Nanobody variants against a Burkholderiaceae PAAR repeat-containing protein

The surface this nanobody covers on its target, a PAAR repeat-containing protein from Burkholderiaceae, is built from strands and neighbouring loops, with a mixture of nonpolar, polar and charged residues. All structures and binding outcomes here come from a model that predicts structure, and none has been measured in the laboratory.

The target sequence: MSRKFILKGDTTDHGGVVLEGIANSSFDGRELAYLGAPVFCAACKSPGVIVSDGGERTMTVMGKIVALEHDLCQCLCTPQPKLIASQATGTITG

The starting nanobody: EVQLVESGGGLVQAGGSLRLFCAASGFTFEDVYDSWLRQAPGKRREWVALIYASGLIMYADSVKDRFTISRDNAKNTVSLQMNSLKPEDTAIYFCARRAMPYDGGIIRFIRYWGQGTQVTVSS

Residues are numbered sequentially along each chain, without an antibody numbering scheme. Every mutation is in the nanobody, and each mutant is compared with its parent, the best design up to that point.

1. Tyr102, in the nanobody's CDR3, rests against the target's Ile65, so what does Tyr102→Thr do? In silico the mutant performs about as well as the parent, which stays in place. Threonine makes no lasting contact with the target, suggesting that the ring's contact with Ile65 is worth little in this design.

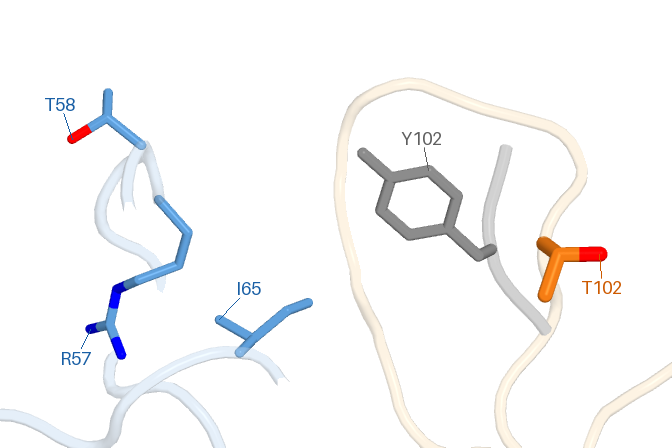
Tyr102→Thr is shown with the old side chain in gray, the new one in orange, and the target's Arg57, Thr58 and Ile65 in blue. Each close-up shows one of several predicted models, with close polar atoms joined by dashes; a bond that most other predictions lack is treated as absent in the text.

2. What comes of Met58→Phe in CDR2, where methionine lies against the target's Phe40 and Pro47? By the model, this mutant is more likely to bind, and it becomes the parent. Phenylalanine keeps both contacts and adds the target's Leu19, while the nanobody's Tyr52 now meets Pro47 too. A broad, rigid ring probably covers this nonpolar patch better than a flexible chain.

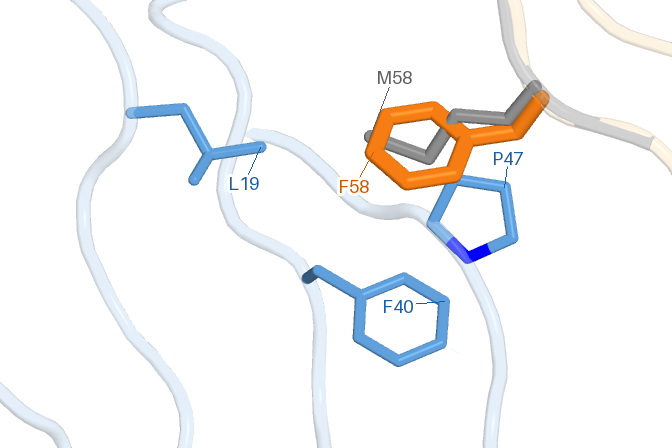
Met58→Phe is shown beside the target's Leu19, Phe40 and Pro47.

3. Ile107 in CDR3 touches the target's Leu35, Arg57 and Ile65. How does Ile107→Val, one carbon smaller, compare? It outperforms the parent in silico and is carried forward. Valine gives up Ile65 but keeps the other two, and the nanobody's Gly105 gains a backbone-to-backbone hydrogen bond with the target's Arg57. The smaller side chain may let the two loops settle together.

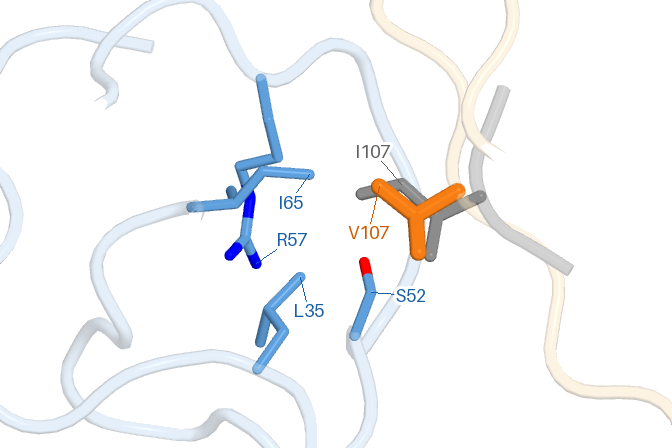
Ile107→Val appears with the target's Leu35, Ser52, Arg57 and Ile65.

4. With Phe109 of CDR3 lying across the target's Leu35, Gly36 and Val51, what follows from Phe109→Val? The model finds the mutant less likely to bind, so phenylalanine stays. Valine reaches only Val51 and is presumably too short to span the patch. New contacts from the nanobody's Met100 and Tyr102, to the target's Val51 and Arg57 respectively, do not make up the difference.

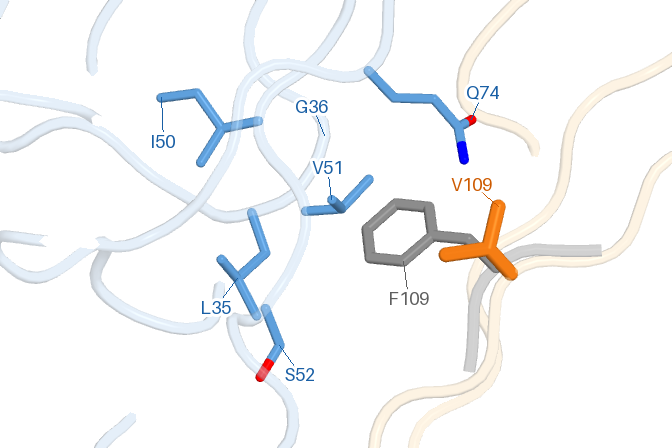
Phe109→Val is drawn among target residues including Leu35, Gly36 and Val51.

5. And what about Phe109→Leu, replacing the same ring over the target's Leu35, Gly36 and Val51? The computed result is roughly a tie, and the parent is retained. Leucine keeps Val51 and turns to the target's Val49 and Gln74, while the nanobody's Met100 picks up Gly36. Longer than valine, it seems able to trade one set of contacts for a comparable one.

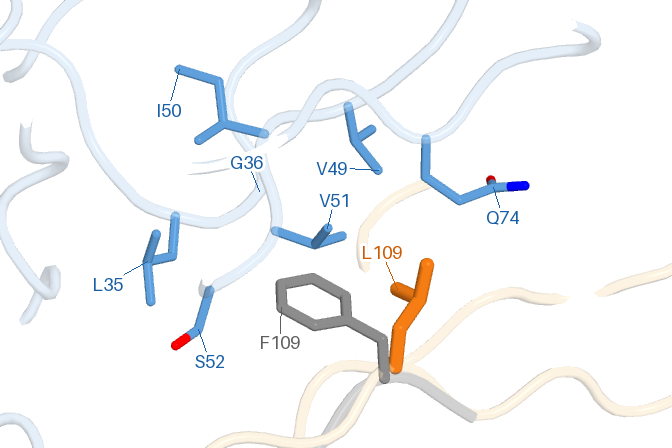
Phe109→Leu is drawn among target residues including Leu35, Val49, Val51 and Gln74.

6. Phe58 sits against the target's Leu19, Phe40 and Pro47. What happens when Phe58→Met restores the starting residue? The mutant underperforms in silico and is set aside. Methionine holds Phe40 and Pro47, but both it and the nanobody's Leu56 lose touch with Leu19, and a salt bridge from the nanobody's Glu30 to the target's Lys64 disappears. This supports the idea that the ring earns its place by covering more of the patch.

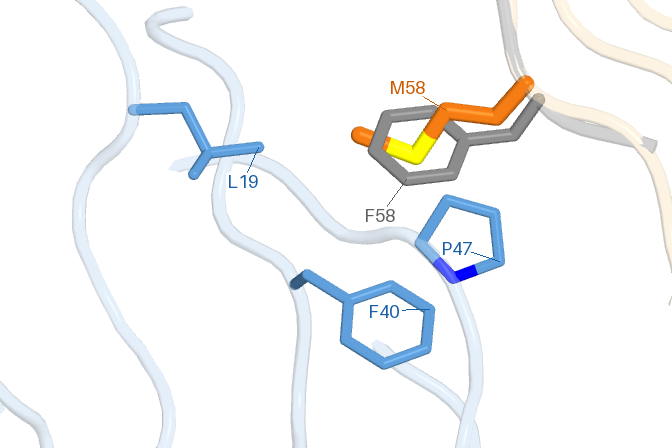
Phe58→Met is shown beside the target's Leu19, Phe40 and Pro47.

7. Asp103 in CDR3 has no persistent contact with the target, so how does Asp103→Thr fare? The mutant is more likely to bind, by the model, and takes over as parent. Threonine makes no lasting contact either, but nearby nanobody residues rearrange: Met100 gains the target's Gly36, Phe109 exchanges the target's Leu35 for Val49 and Gln74, and Arg98 loses its hydrogen bond to that glutamine. The benefit may be indirect, through loop shape or charge; the contacts do not settle it.

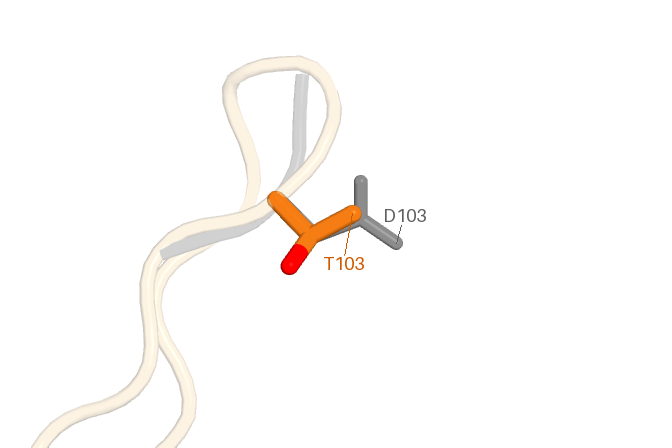
Asp103→Thr is shown with no target residue near enough to draw.

8. What does Ala99→Val/Ile110→Pro/Arg111→Lys bring, at three CDR3 positions with no steady hold on the target? The combination outperforms the parent in silico, and all three mutations are kept. None of the new residues engages the target steadily. Elsewhere, the nanobody's Trp47, Tyr52 and Arg98 gain contacts with the target's Ser46, Gly48 and Gln74 respectively, while Met100 and Phe109 lose those they had just acquired. Proline might stiffen the loop, but no single mutation can be credited.

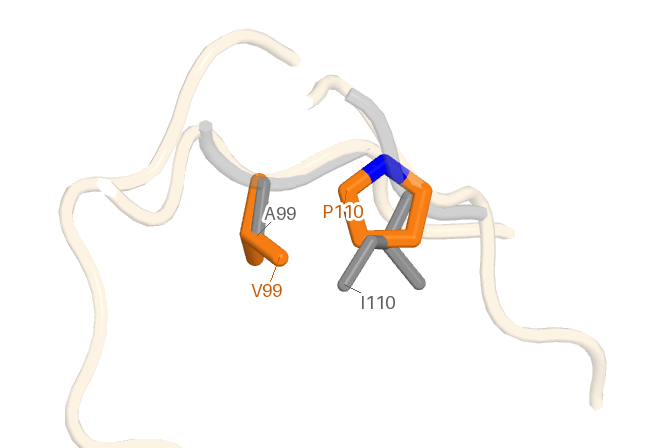
Ala99→Val/Ile110→Pro is shown with no target residue near enough to draw.

9. In this parent, Phe109 touches the target's Leu35, Val51 and Ser52. How does Phe109→Val go here? By the model the mutant is far less likely to bind, and it is dropped. Valine again reaches only Val51, and now the nanobody shifts on the target, its Val32 losing the target's Gly36 and Val49 and its Tyr52 no longer packing against Gly48 there. The ring appears to help seat the whole interface.

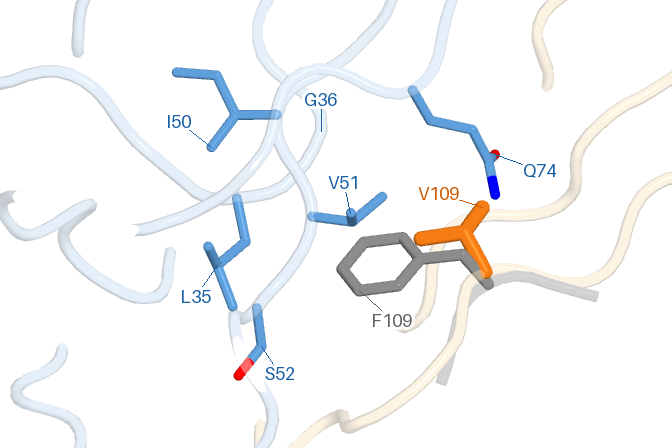
Phe109→Val appears with target residues including Leu35, Val51 and Ser52.

10. Arg98 of CDR3 leans on the target's Gln74; what is the effect of Arg98→Phe? The mutant underperforms in silico, so arginine remains. The ring touches the target's Val49, Val51 and Gln74, and the nanobody's Tyr102 gains the target's Arg57, while its Trp47 loses the target's Ser46. The contacts do not readily explain the decline, though a rigid ring may fit less easily here than a flexible chain.

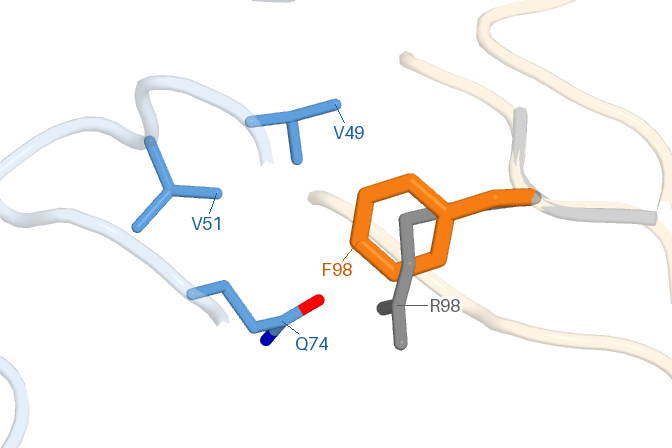
Arg98→Phe is shown beside the target's Val49, Val51 and Gln74.

11. What if Phe109→Met puts an unbranched chain where the ring meets the target's Leu35, Val51 and Ser52? Binding becomes far less likely, by the model, and the parent stands. Methionine touches only Val51, and the nanobody's Arg98 and Ile106 part from the target's Gln74 and Glu56. Being nonpolar is apparently not enough: like valine, and unlike leucine, methionine finds no replacement for the lost contacts.

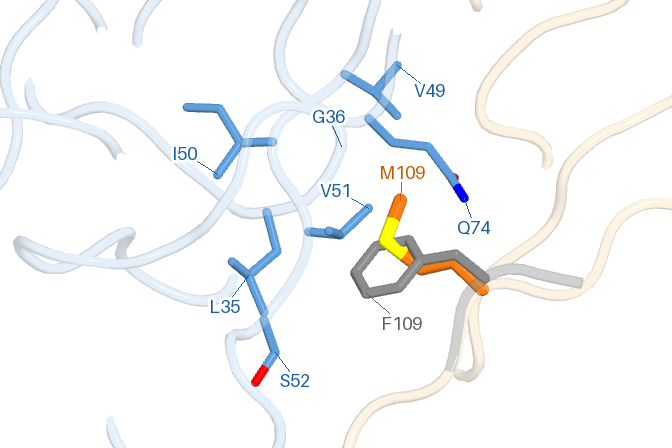
Phe109→Met appears with target residues including Leu35, Val51, Ser52 and Gln74.

12. Where does Arg98→Leu lead, given that arginine rests on the target's Gln74? Mutant and parent come out about level in silico, and the parent is kept. Leucine only grazes the target's Val49 and Gln74. Neither the positive charge nor close contact seems essential here, which suggests that phenylalanine's trouble lies in its shape or bulk.

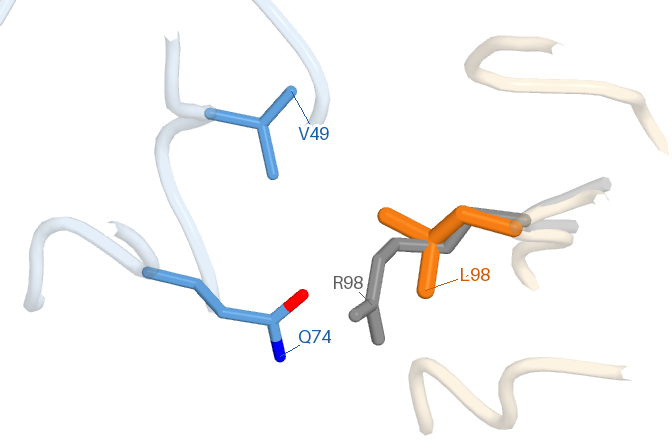
Arg98→Leu is shown beside the target's Val49 and Gln74.

13. By now Tyr102 both touches the target's Ile65 and forms a hydrogen bond with the target backbone at Arg57. What does Tyr102→Asp do? The model makes this mutant less likely to bind, and tyrosine stays. Aspartate has no stable contact, and although the nanobody's Phe109 gains the target's Gly36, its Val32, Tyr52 and Arg98 all lose some packing. Since threonine is tolerated in the starting design, the cost may come from the negative charge or from losing a hydrogen bond that the start lacks.

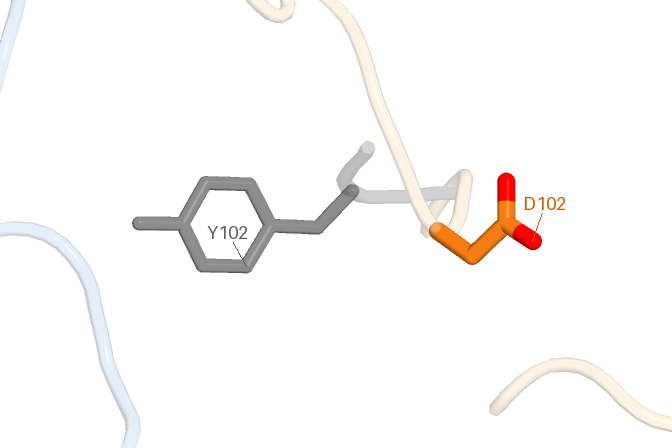
Tyr102→Asp is shown with the parent laid onto the mutant's pose and no target residue near enough to draw.

14. In CDR2, Tyr52 lies against the target's Pro38, Pro47, Gly48 and Val49, with a hydrogen bond to the Gly48 backbone, and Leu56 touches the target's Leu19 and Pro38. In CDR3, Gly105 pairs with the target backbone at Arg57. What results from Tyr52→Met/Leu56→Tyr/Gly105→Trp? The mutant underperforms by a wide margin in silico and is discarded. Met52 meets the target's Glu20 and Pro38, Tyr56 just brushes that glutamate, and Trp105 lies along the target's Gly54, Gly55 and Glu56. The nanobody moves, its Tyr33 gaining hydrogen bonds while its Val32 loses its contacts. Losing both original bonds to the target backbone is a plausible cause, but the three effects cannot be separated.

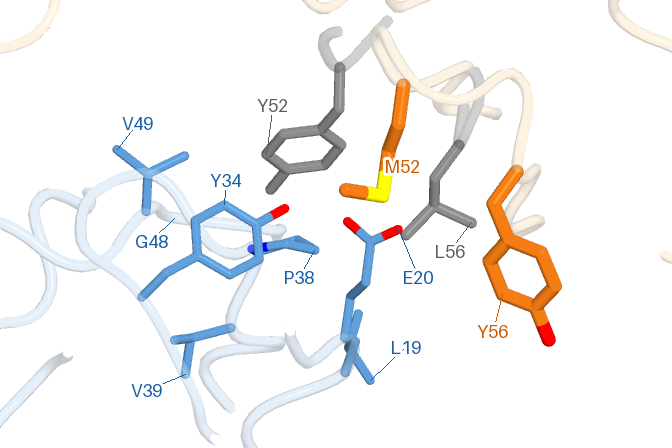
Tyr52→Met/Leu56→Tyr appears with target residues including Leu19, Glu20, Pro38 and Gly48.

15. How does Gly105→Glu play out, where glycine shares a backbone hydrogen bond with the target's Arg57? This mutant is less likely to bind, by the model, and is not kept. The bond is gone, and glutamate merely skims the target's Gly54, Gly55 and Glu56. The nanobody's Ile106 gains a backbone hydrogen bond with the target's Ser52, but its Glu30 loses the salt bridge. A side chain may obstruct the close approach that glycine allows, and a negative charge near the target's Glu56 could add to the cost.

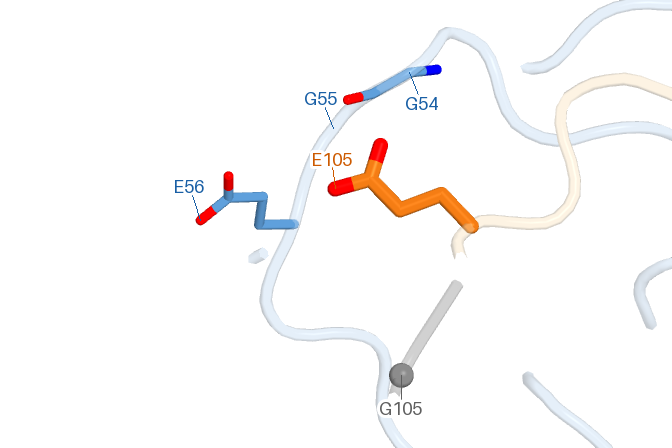
Gly105→Glu is shown by the target's Gly54, Gly55 and Glu56, with the parent laid onto the mutant's pose.

16. Ser54 in CDR2 forms a hydrogen bond with the target's Glu20, so what comes of Ser54→Met? In silico it falls far below the parent, and serine is retained. Methionine rests against Glu20 without the hydrogen bond, while the nanobody's Glu30 loses its salt bridge and its Val32 leaves the target's Gly36 and Val49. A long nonpolar chain probably suits this carboxylate poorly.

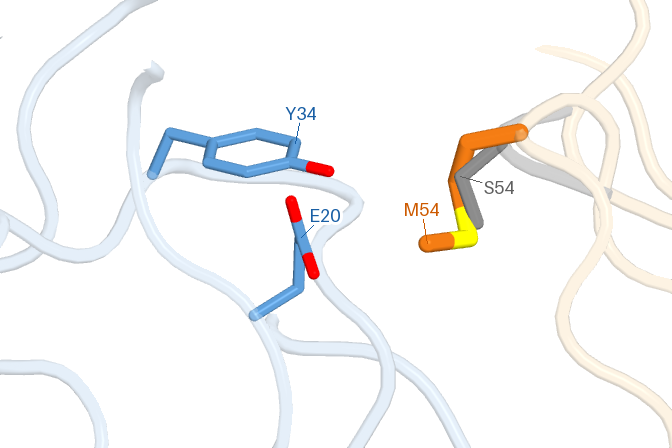
Ser54→Met is shown beside the target's Glu20 and Tyr34.

17. What about Asp34→Met in CDR1, where aspartate makes no sustained contact with the target? The model rates the mutant far less likely to bind, so the parent stays. It cannot place this nanobody on the target with confidence, leaving no contacts to explain the result. Aspartate may support the shape of the nanobody's own binding loops.

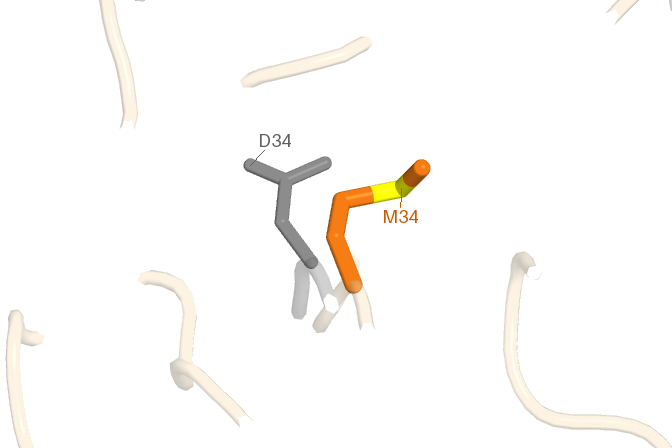
Asp34→Met is shown with no target residue near enough to draw.

18. Tyr52 spans the target's Pro38, Pro47, Gly48 and Val49 and bonds to the Gly48 backbone. How does Tyr52→Lys fare? It underperforms heavily in silico and is rejected. No reliable bound arrangement emerges, so lysine's contacts are unknown. A flexible, charged chain presumably cannot replace a ring that lies against prolines while holding a hydrogen bond in position.

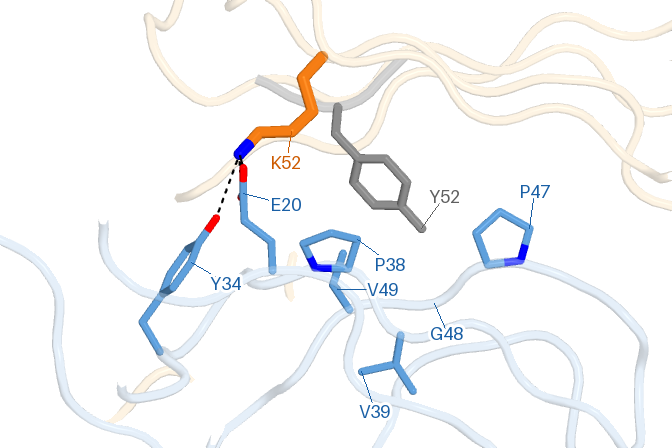
Tyr52→Lys appears with target residues including Pro38, Pro47, Gly48 and Val49.

19. What happens when Ser54→Asn puts an amide in place of the serine bonded to the target's Glu20? By the model, the mutant is far less likely to bind, and serine stays. Asparagine loses that bond and only grazes the target's Tyr34, and the nanobody's Glu30 and Val32 again lose their partners. Taken with methionine, this suggests that the position needs small size as well as a hydrogen bond donor.

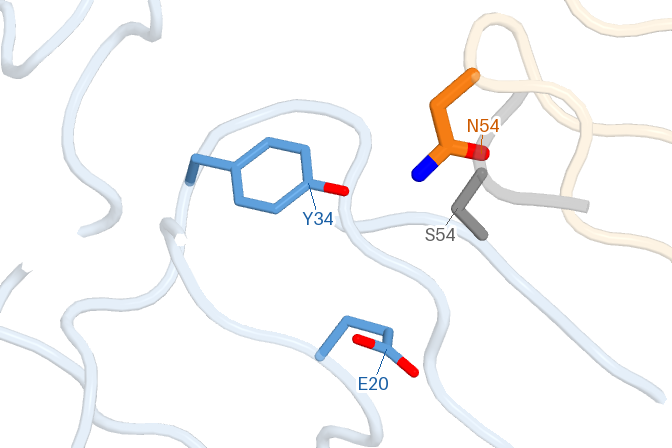
Ser54→Asn is shown beside the target's Glu20 and Tyr34.

The best design overall is mutant 8, which carries Met58→Phe/Ala99→Val/Asp103→Thr/Ile107→Val/Ile110→Pro/Arg111→Lys. By the model it is far more likely to bind than the start, and its interface is predicted with confidence.

Its sequence: EVQLVESGGGLVQAGGSLRLFCAASGFTFEDVYDSWLRQAPGKRREWVALIYASGLIFYADSVKDRFTISRDNAKNTVSLQMNSLKPEDTAIYFCARRVMPYTGGIVRFPKYWGQGTQVTVSS

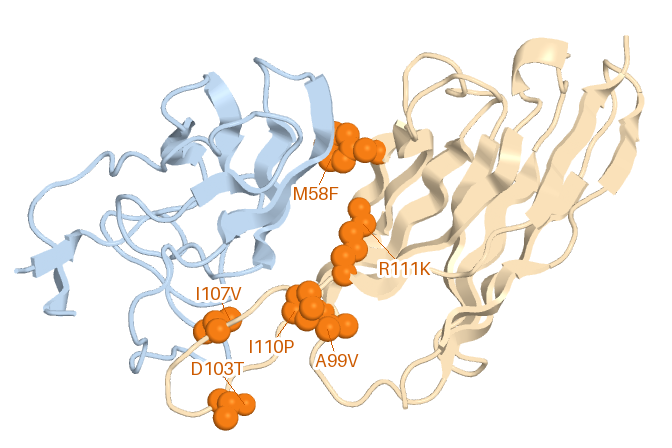
The whole final complex is shown with the target in pale blue, the nanobody in pale orange, and the side chains that differ from the start as orange spheres.

What, then, does this target want from a binder? In CDR2, the predictions favor aromatic rings on its nonpolar surface: Tyr52 against the target's Pro38 and Pro47 to Val49, bonded to the Gly48 backbone, and Phe58 across the target's Leu19, Phe40 and Pro47. Beside them they favor the small Ser54 as a hydrogen bond partner for the target's Glu20.

In CDR3, they favor Phe109 over the target's Leu35 and Val51, with leucine an equal in the one earlier parent where it is tried. They also favor a compact Val107, with Gly105 and Tyr102 meeting the target backbone at Arg57. Position 98 accepts arginine or leucine. Away from direct contact, the predictions prefer Asp34, Thr103 and, as a group, Val99, Pro110 and Lys111.

The predictions argue against valine or methionine at nanobody position 109, methionine or asparagine at 54, lysine at 52, methionine at 34, phenylalanine at 98, and acidic residues at 102 or 105. Extra contacts alone do not make modelled binding more likely; the favored design combines well-fitted nonpolar side chains with hydrogen bonds to the target's backbone and its Glu20.